The target is a phosphopantetheine-binding protein from Pseudomonadota, possibly a single domain of a larger protein.

Target sequence: MNETVLLRCIGKTAPYISSFSLDDRFVDLDFDSLRFIQLIVQLEHALGVEFDDEKLNPTSFERIGDLLAYLETLTPSAASAPEKNSLGQDQ

The binder is a 117-residue nanobody (VHH), numbered sequentially like the target rather than by an antibody scheme.

Starting binder: QVQLVESGGGLVQSGDSLRLSCTASGRTGPMLDVGWYRQAPGKRRELVADILDNGVTIYADSVKGRFTISRDNTKDTVYLQMNSLKPEDTAVYYCNAEIEGLEPDYWGKGTQVTVSS

Predicted structure:
């Protein structure tokens, strides 16, 4: 499940957060830009997806649940991440 | 052959408490990341609580403050303490675990929790 993968990646990337939920805001979790990029790399590896360039910033997502919703757009059960290498261009 | 075994479910009244247990059988490696999920009839399975190998805990908003996930490494067991139960907590509760050296994650068969009003 994308939710399980996301939450576990967050907990492993930011172990100083002793407890959290989907409704928590990234601003309250002290993610800096480097840690957020590390999270994205882990998610891309675990889910086989590629983020849009404009989404590589922690300010792109208010809450953890918003990031989950974005991941659902990238992995709708059978998403083909390699086909959209640059995203937004099919042919 | 690895199986996850859930126990502790039952029928209780609103306001009661239950404690669920999850343990692995038929193997020697420890459970690492362990989560509790639930599914009510006609609804999607949802995360309830998760405990990571590094000790981080994660909760669904609907159970924060009422449920507590914990681990006893000496028994290789993960618990879900469910307090102040509500009829909306009625579901089959499933354990999901990553087990060291094995892929993919494992699921238990589930335990029924029923909360009457």
């Amino acid at each position: 499940m994308n939710e399980t993968v996301l939450l576990r990646c967050i907990g492993k990337t930011a172990p100083y957060i002793s407890s959290f939920s989907l409704d928590d805001r990234f601003v309250d979790l002290d993610f800096d830009s480097l840690r957020f990029i590390q999270l994205i790399v882990q998610l891309e590896h675990a889910l086989g997806v590629e983020f849009d360039d404009e989404k590589l910033n922690p300010t792109s997502f208010e809450r953890i649940g918003d990031l989950l919703a974005y991941l659902e757009t990238l992995t709708p059960s059978a998403a083909s991440a390699p086909e959209k290498n640059s995203l937004g261009q099919d042919q | 052959q690895v199986q996850l075994v859930e126990s502790g479910g039952g029928l209780v009244q609103s306001g009661d408490s239950l404690r669920l247990s999850c343990t692995a059988s038929g193997r020697t490696g420890p459970m690492l990341d362990v989560g509790w999920y639930r599914q009510a009839p006609g609804k999607r399975r949802e995360l309830v609580a998760d405990i990571l190998d590094n000790g981080v805990t994660i909760y669904a908003d609907s159970v924060k403050g009422r449920f507590t996930i914990s681990r006893d490494n000496t028994k290789d067991t993960v618990y879900l303490q469910m307090n102040s139960l509500k009829p909306e907590d009625t579901a089959v509760y499933y354990c999901n675990a990553e087990i060291e050296g094995l892929e993919p994650d494992y699921w238990g068969k589930g335990t029924q929790v029923t909360v009457s009003s």

The site spans a helical face of the target, including T4, L7, R8, G11 and K12, and the following loop, from A14 to D24. Initially, the binder's CDR2 runs along this loop, while acidic residues from all three CDRs pair with target R8 and K12. All structures and binding changes described here are computational predictions, not measurements. Each step makes replacements in the template, the best design up to that point.

## Step 1: L52I+T57G

For binding to the target, L52I+T57G is predicted to be harmful. In CDR2, I52 still lies against target R8 but contacts K12 instead of G11. G57 retains the backbone hydrogen bonds to target S18 and F20 but loses threonine's bonds to S19. Altered packing or glycine's flexibility could be responsible, and neither replacement is kept.

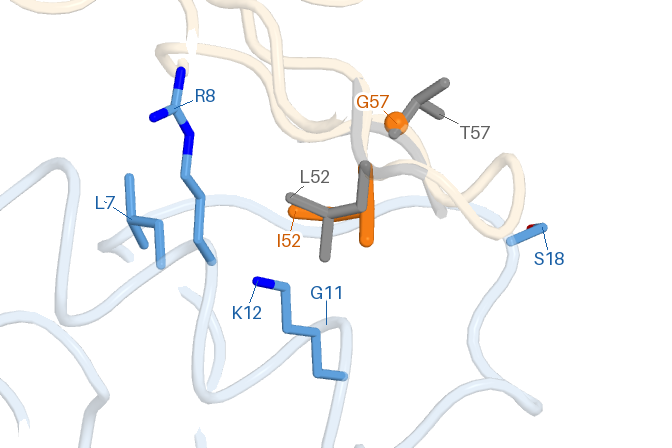
L52I+T57G near target R8, G11, K12 and S18, with old side chains gray, new ones orange and target residues blue. Each close-up shows one of several predicted models, with close polar atoms joined by dashes; the discussion ignores those that don't recur across predictions.

## Step 2: D33Y+D50T

Applied to the template, D33Y+D50T strongly disfavors predicted binding. D33 in CDR1 and D50 in CDR2 form salt bridges with target K12 and R8, respectively, and the variant has no reliable binding orientation. Removing both charges opposite this basic patch is a plausible cause, although their contributions cannot be separated.

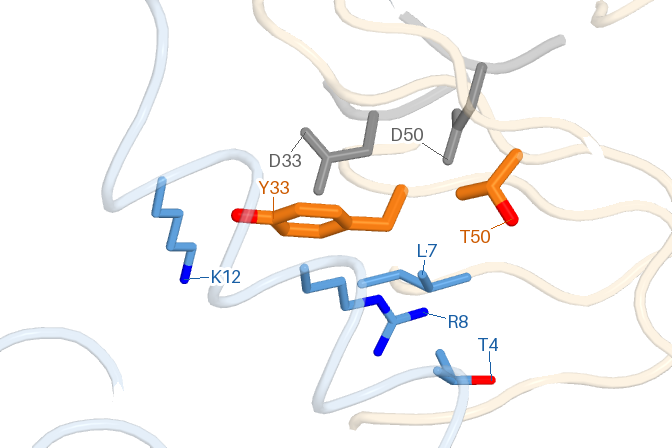
D33Y+D50T beside target L7, R8 and K12.

## Step 3: N96Y

For N96Y, the computed binding verdict is neutral. This CDR3 position exchanges a hydrogen bond to target R8 for packing against the same residue. Aromatic rings sit well against arginine, so one interaction may offset the other. The template retains N96.

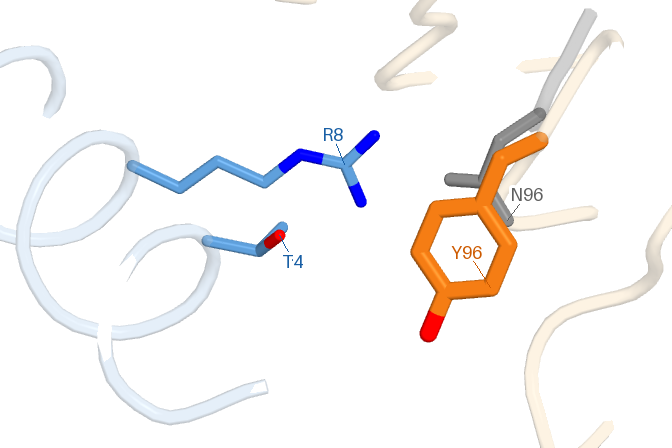
N96Y with target T4 and R8.

## Step 4: D50E+T57A

Predicted binding under D50E+T57A is improved. E50 maintains the salt bridge and packing with target R8. A57 preserves the backbone pairing with target S18 and F20, and rests against S19 rather than hydrogen bonding to it. Binder Y59 also gains contact with S19, and framework D61 bonds to the target backbone at L22 and D23, while binder Y37 loses its hold on target M1 and T4.

Glutamate's longer reach and alanine's compactness may let the binder settle along the loop, but neither is tested alone. Both enter the template.

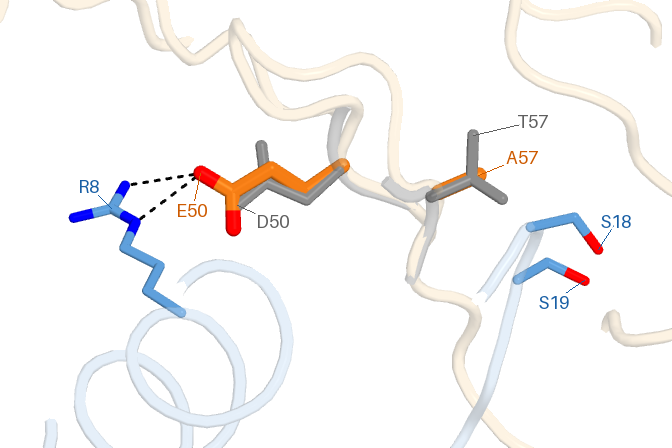
D50E+T57A with target R8, S18 and S19.

## Step 5: V56I

V56I ranks as a large loss for predicted binding. V56 in CDR2 nestles among target G11, P15 and F20, whereas the isoleucine variant cannot be placed with confidence. Since only one carbon is added, the result suggests a hollow with little spare room. V56 stays.

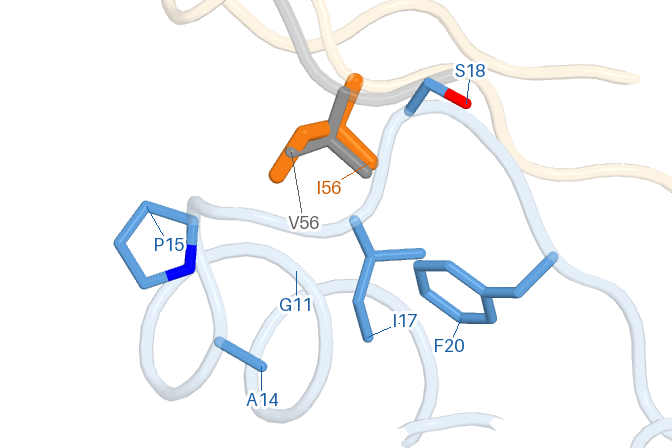
V56I among target G11, P15, I17 and F20.

## Step 6: L52P

With L52P, the binder is expected to bind much more loosely. Leucine covers target R8 and G11, and no dependable complex emerges with proline. Proline shortens the side chain's reach, restricts the backbone and removes an amide hydrogen, any of which could disturb CDR2. The template is unchanged.

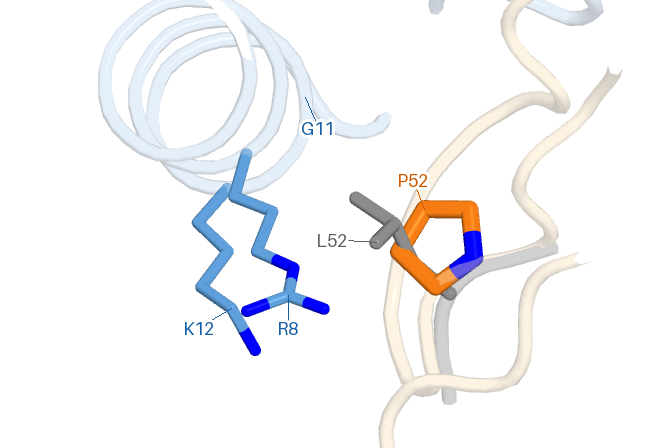
L52P laid onto the template's pose, near target R8, G11 and K12.

## Step 7: D33K+Y59Q

In the model, D33K+Y59Q is very harmful to binding. The variant's position on the target is uncertain. Lysine would put a positive charge where D33 pairs with target K12. Glutamine could in principle keep the backbone bond from Y59 to target F20, but lacks the ring that lies against S19. Either change may contribute, and both are discarded.

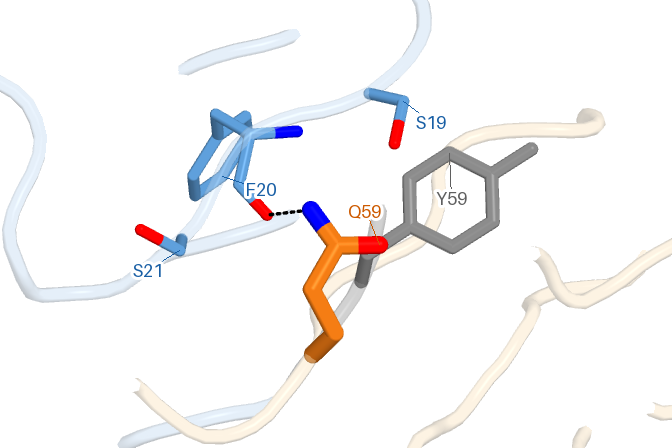
Y59Q beside target S19, F20 and S21.

## Step 8: A57L+Y59H

Applied to the template, A57L+Y59H heavily disfavors computed binding. The binder shifts, and both positions lose their backbone hydrogen bonds to the loop, leaving only glancing contact with target S18 and F20. Framework D61 and K64 also lose bonds to that loop. Renewed contacts with the target helix do not compensate, suggesting that the loop pairing matters more. Neither replacement is retained.

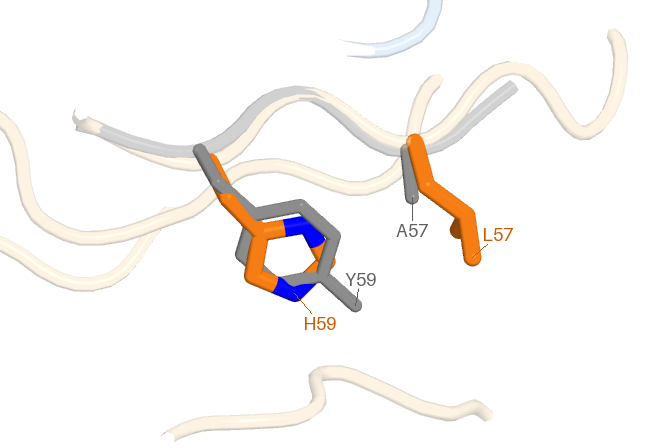
A57L+Y59H, with the old binder laid onto the new pose and no target residue close enough to draw.

## Step 9: E50Y+N96Y

For E50Y+N96Y, the predicted verdict is unfavorable. Y50 packs against target T4 and R8 but cannot form a salt bridge, and Y96 only grazes T4. Binder D33 and E98 take up pairing with R8, while D61 loses its bond to target L22. Because N96Y was neutral on the earlier template, loss of E50 is the likelier cause. The pair is dropped.

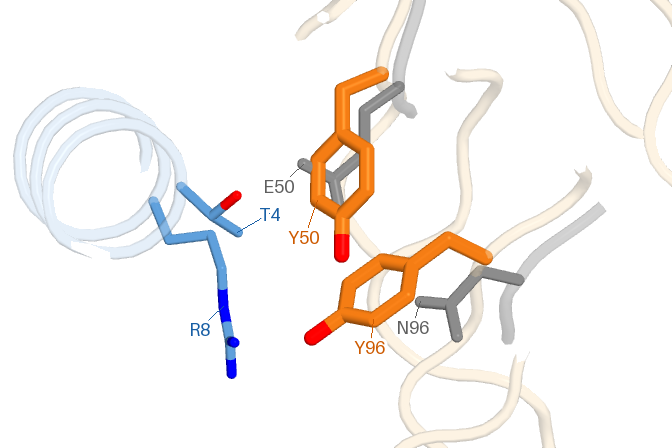
E50Y+N96Y facing target T4 and R8.

## Step 10: E50S

Modelled binding under E50S is impaired. The short, neutral serine makes no lasting target contact. Binder D33 and D105 pair with target R8 instead, and D61 again loses its bond to target L22. This single replacement suggests that acids elsewhere do not fully substitute for E50, which remains in the template.

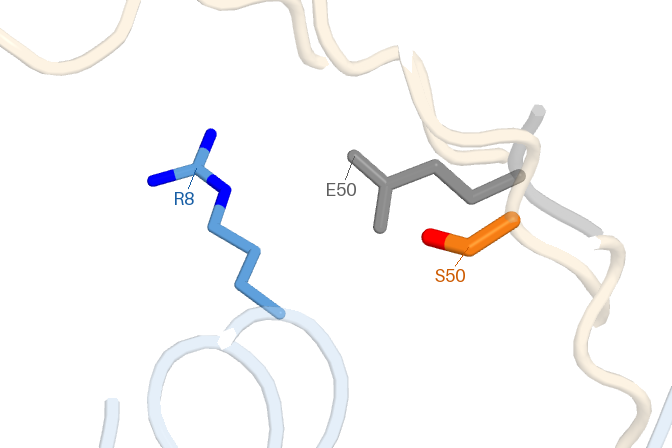
E50S opposite target R8.

## Step 11: N96L

N96L counts as a loss for predicted binding. In this template, asparagine and leucine alike only brush target R8. Binder A57 loses its packing on target S19, while binder Y37 and D105 gain polar contacts with the helix. These mixed changes do not clearly explain the decline. N96 is kept.

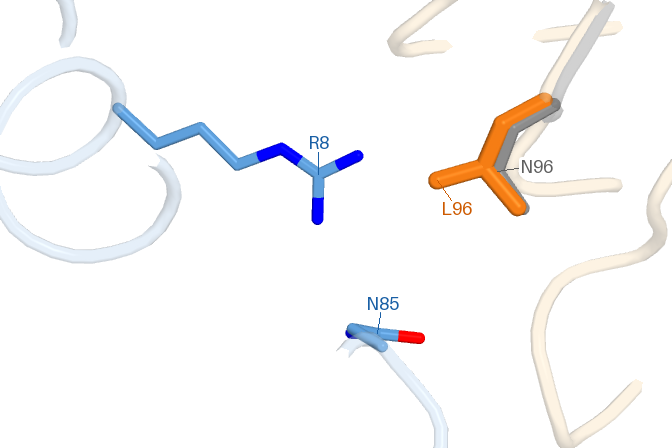
N96L with target R8 and N85.

## Step 12: D33E+N54L

With D33E+N54L, binding is predicted to be far weaker. No well-defined complex is obtained. Glutamate preserves the charge with which D33 engages target K12, though at a different length. Leucine cannot reproduce the side-chain hydrogen bond from N54 in CDR2 to the target's G11 backbone. That loss is a plausible but unisolated cause, and the template stands.

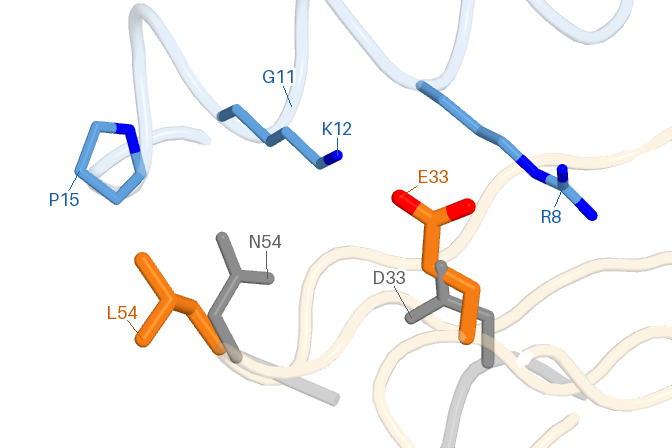
D33E+N54L near target R8, G11, K12 and P15.

## Step 13: L52T+I58V

For binding to the target, L52T+I58V is expected to be severely harmful. L52 lies over target R8 and G11, and I58 over L7 and F20; with both shortened, the model finds no convincing placement. Reduced hydrophobic coverage of the helix and loop probably contributes. Neither replacement is adopted.

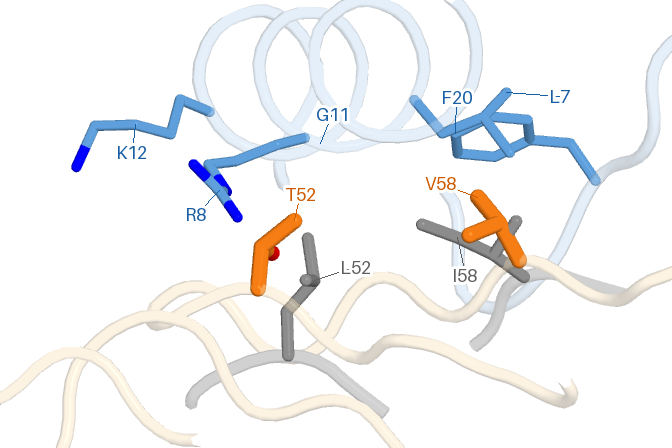
L52T+I58V with target L7, R8, G11, K12 and F20.

## Step 14: I58T

Applied alone, I58T strongly disfavors predicted binding. The binder's orientation is again unresolved. Threonine is branched like isoleucine but smaller, and would present a hydroxyl to the nonpolar target residues L7 and F20. This patch appears to need a substantial hydrophobic partner, and threonine is rejected.

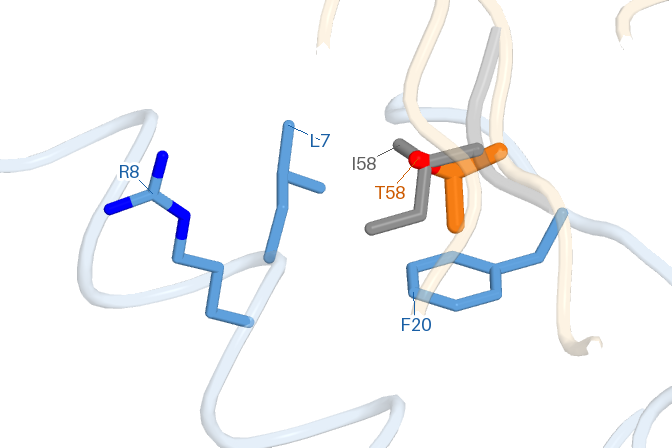
I58T laid onto the template's pose, near target L7, R8 and F20.

## Step 15: I58F

For I58F, the computed verdict is favorable. Phenylalanine keeps the packing on target L7 and F20 and also reaches R8. Binder V56 gains contact with target I17, and binder K64 packs against target S21. The larger ring probably fills the space between helix and loop more completely, consistent with the poor results for smaller residues here. F58 joins the template.

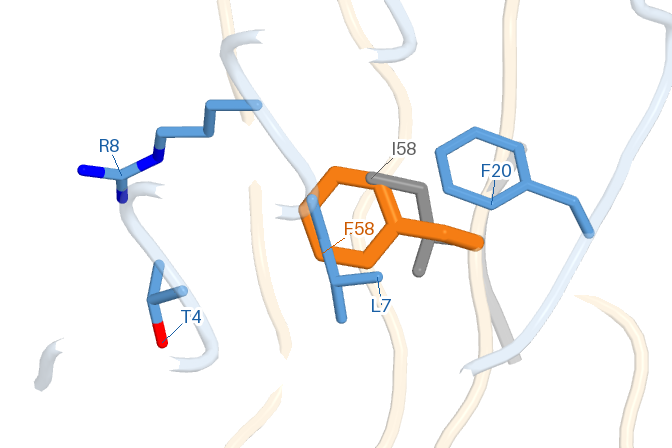
I58F among target T4, L7, R8 and F20.

## Step 16: D33W+P104D

Predicted binding under D33W+P104D is improved. Position 33 gives up its salt bridge to target K12 and instead packs against R8, where tryptophan's broad ring could offer a cation–π interaction. Position 104 in CDR3 has no persistent target contact before or after. W33 is thus the more direct explanation, but D104 could act through charge or loop shape. Both are carried forward.

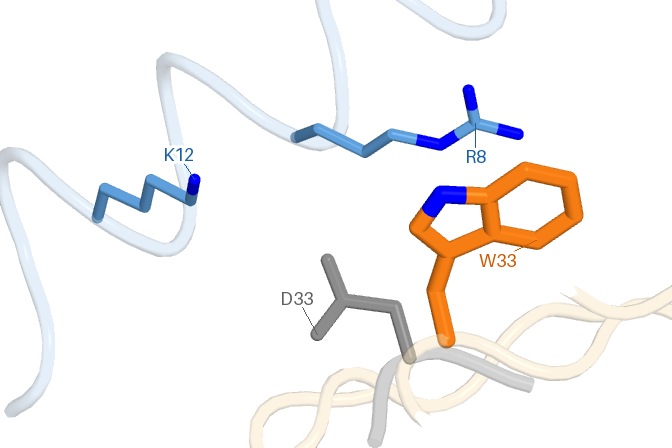
D33W beside target R8 and K12.

## Step 17: G55T+V56S

G55T+V56S ranks as a major loss for modelled binding. Position 55 in CDR2 only skims target S18 in either form. S56 hydrogen bonds to the target's I17 backbone but gives up valine's packing on G11, P15 and F20, and binder L52 also loses contact with G11. The polar bond seems a poor exchange for a filled hollow, although replacing glycine may also strain the turn. The template is retained.

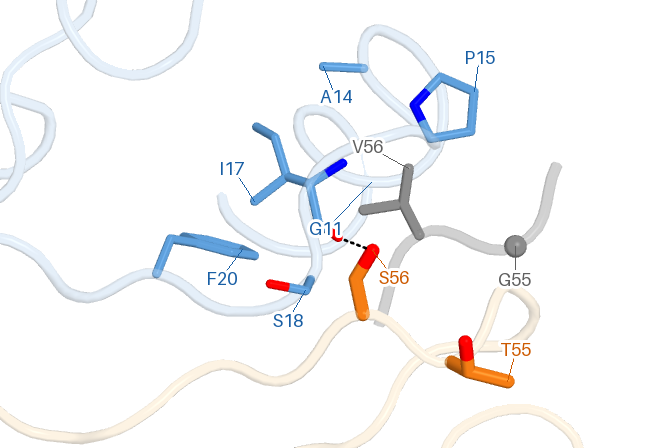
G55T+V56S near target G11, P15, I17, S18 and F20.

## Step 18: W33E+F58V

With W33E+F58V, the binder is predicted to bind far more loosely. It adopts no trustworthy pose. The replacements remove both the ring on target R8 and the ring that now spans target L7, F20, S21 and L22. Valine's small size fits the earlier trend at position 58, but W33E may share the blame. Both aromatic residues stay.

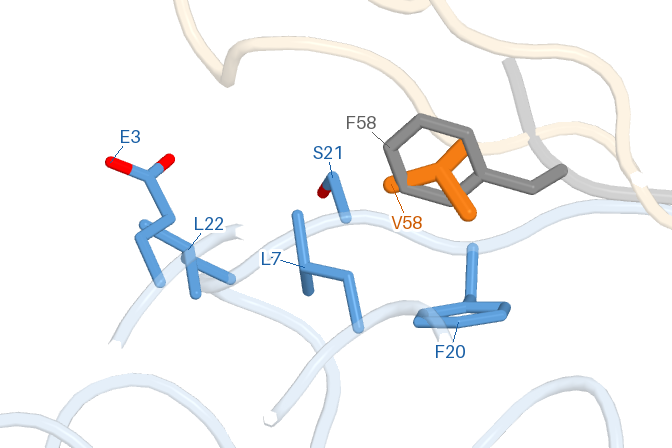
F58V with target L7, F20, S21 and L22.

## Step 19: G55L+A57L

For binding to the target, G55L+A57L is computed to be very harmful. The complex cannot be modelled confidently. G55 lies at the fringe of target S18, while A57 pairs with the backbone of S18 and F20. Leucine at 57 may obstruct this close approach, as it may in step 8, though it is never tested alone. Both replacements are discarded.

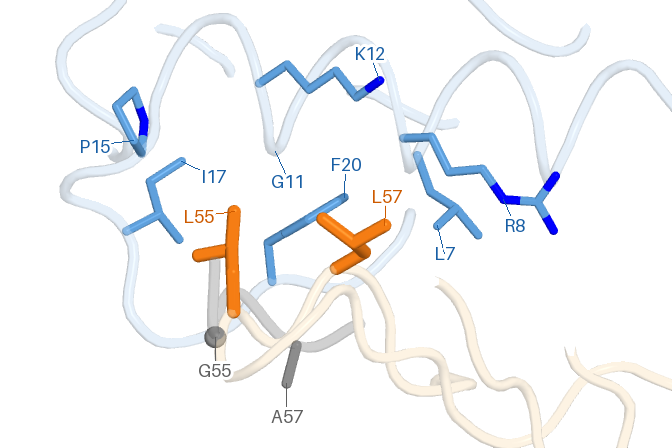
G55L+A57L laid onto the template's pose, near target G11, P15, I17 and F20.

## Final design and target preferences

The best design is the template from step 16, carrying D33W+D50E+T57A+I58F+P104D. Its interface is modelled with confidence, and its predicted binding is far better than that of the starting binder.

Final binder: QVQLVESGGGLVQSGDSLRLSCTASGRTGPMLWVGWYRQAPGKRRELVAEILDNGVAFYADSVKGRFTISRDNTKDTVYLQMNSLKPEDTAVYYCNAEIEGLEDDYWGKGTQVTVSS

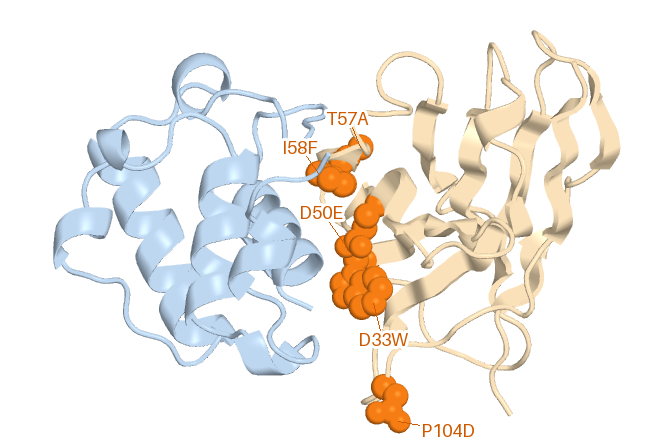
The final complex, with the target pale blue, the binder pale orange and side chains that differ from the start as orange spheres.

The predictions favor an interface carried by CDR2, with binder positions 57 and 59 paired to the target backbone at S18 and F20. Alanine suits 57, and tyrosine at 59 lies against target S19. Beside them, position 58 favors a large hydrophobic ring over target L7 and F20, whereas 56 favors valine, with even isoleucine poorly tolerated. Framework D61 and K64 extend the interface toward target D23 and D24.

On the helix, the predictions favor surrounding target R8 with an acid at binder position 50, leucine at 52 and, less certainly, tryptophan at 33. Binder N54 adds a hydrogen bond to the target's G11 backbone. Position 96 offers no gain in the variants tried.

The changes to avoid on this evidence are loss of the acid at 50, proline at 52, extra bulk at 56 and a small polar residue at 58. Leucine at 54 or 57, serine at 56, lysine at 33 and replacement of G55 or Y59 also accompany large predicted losses, but each is tested only alongside another replacement.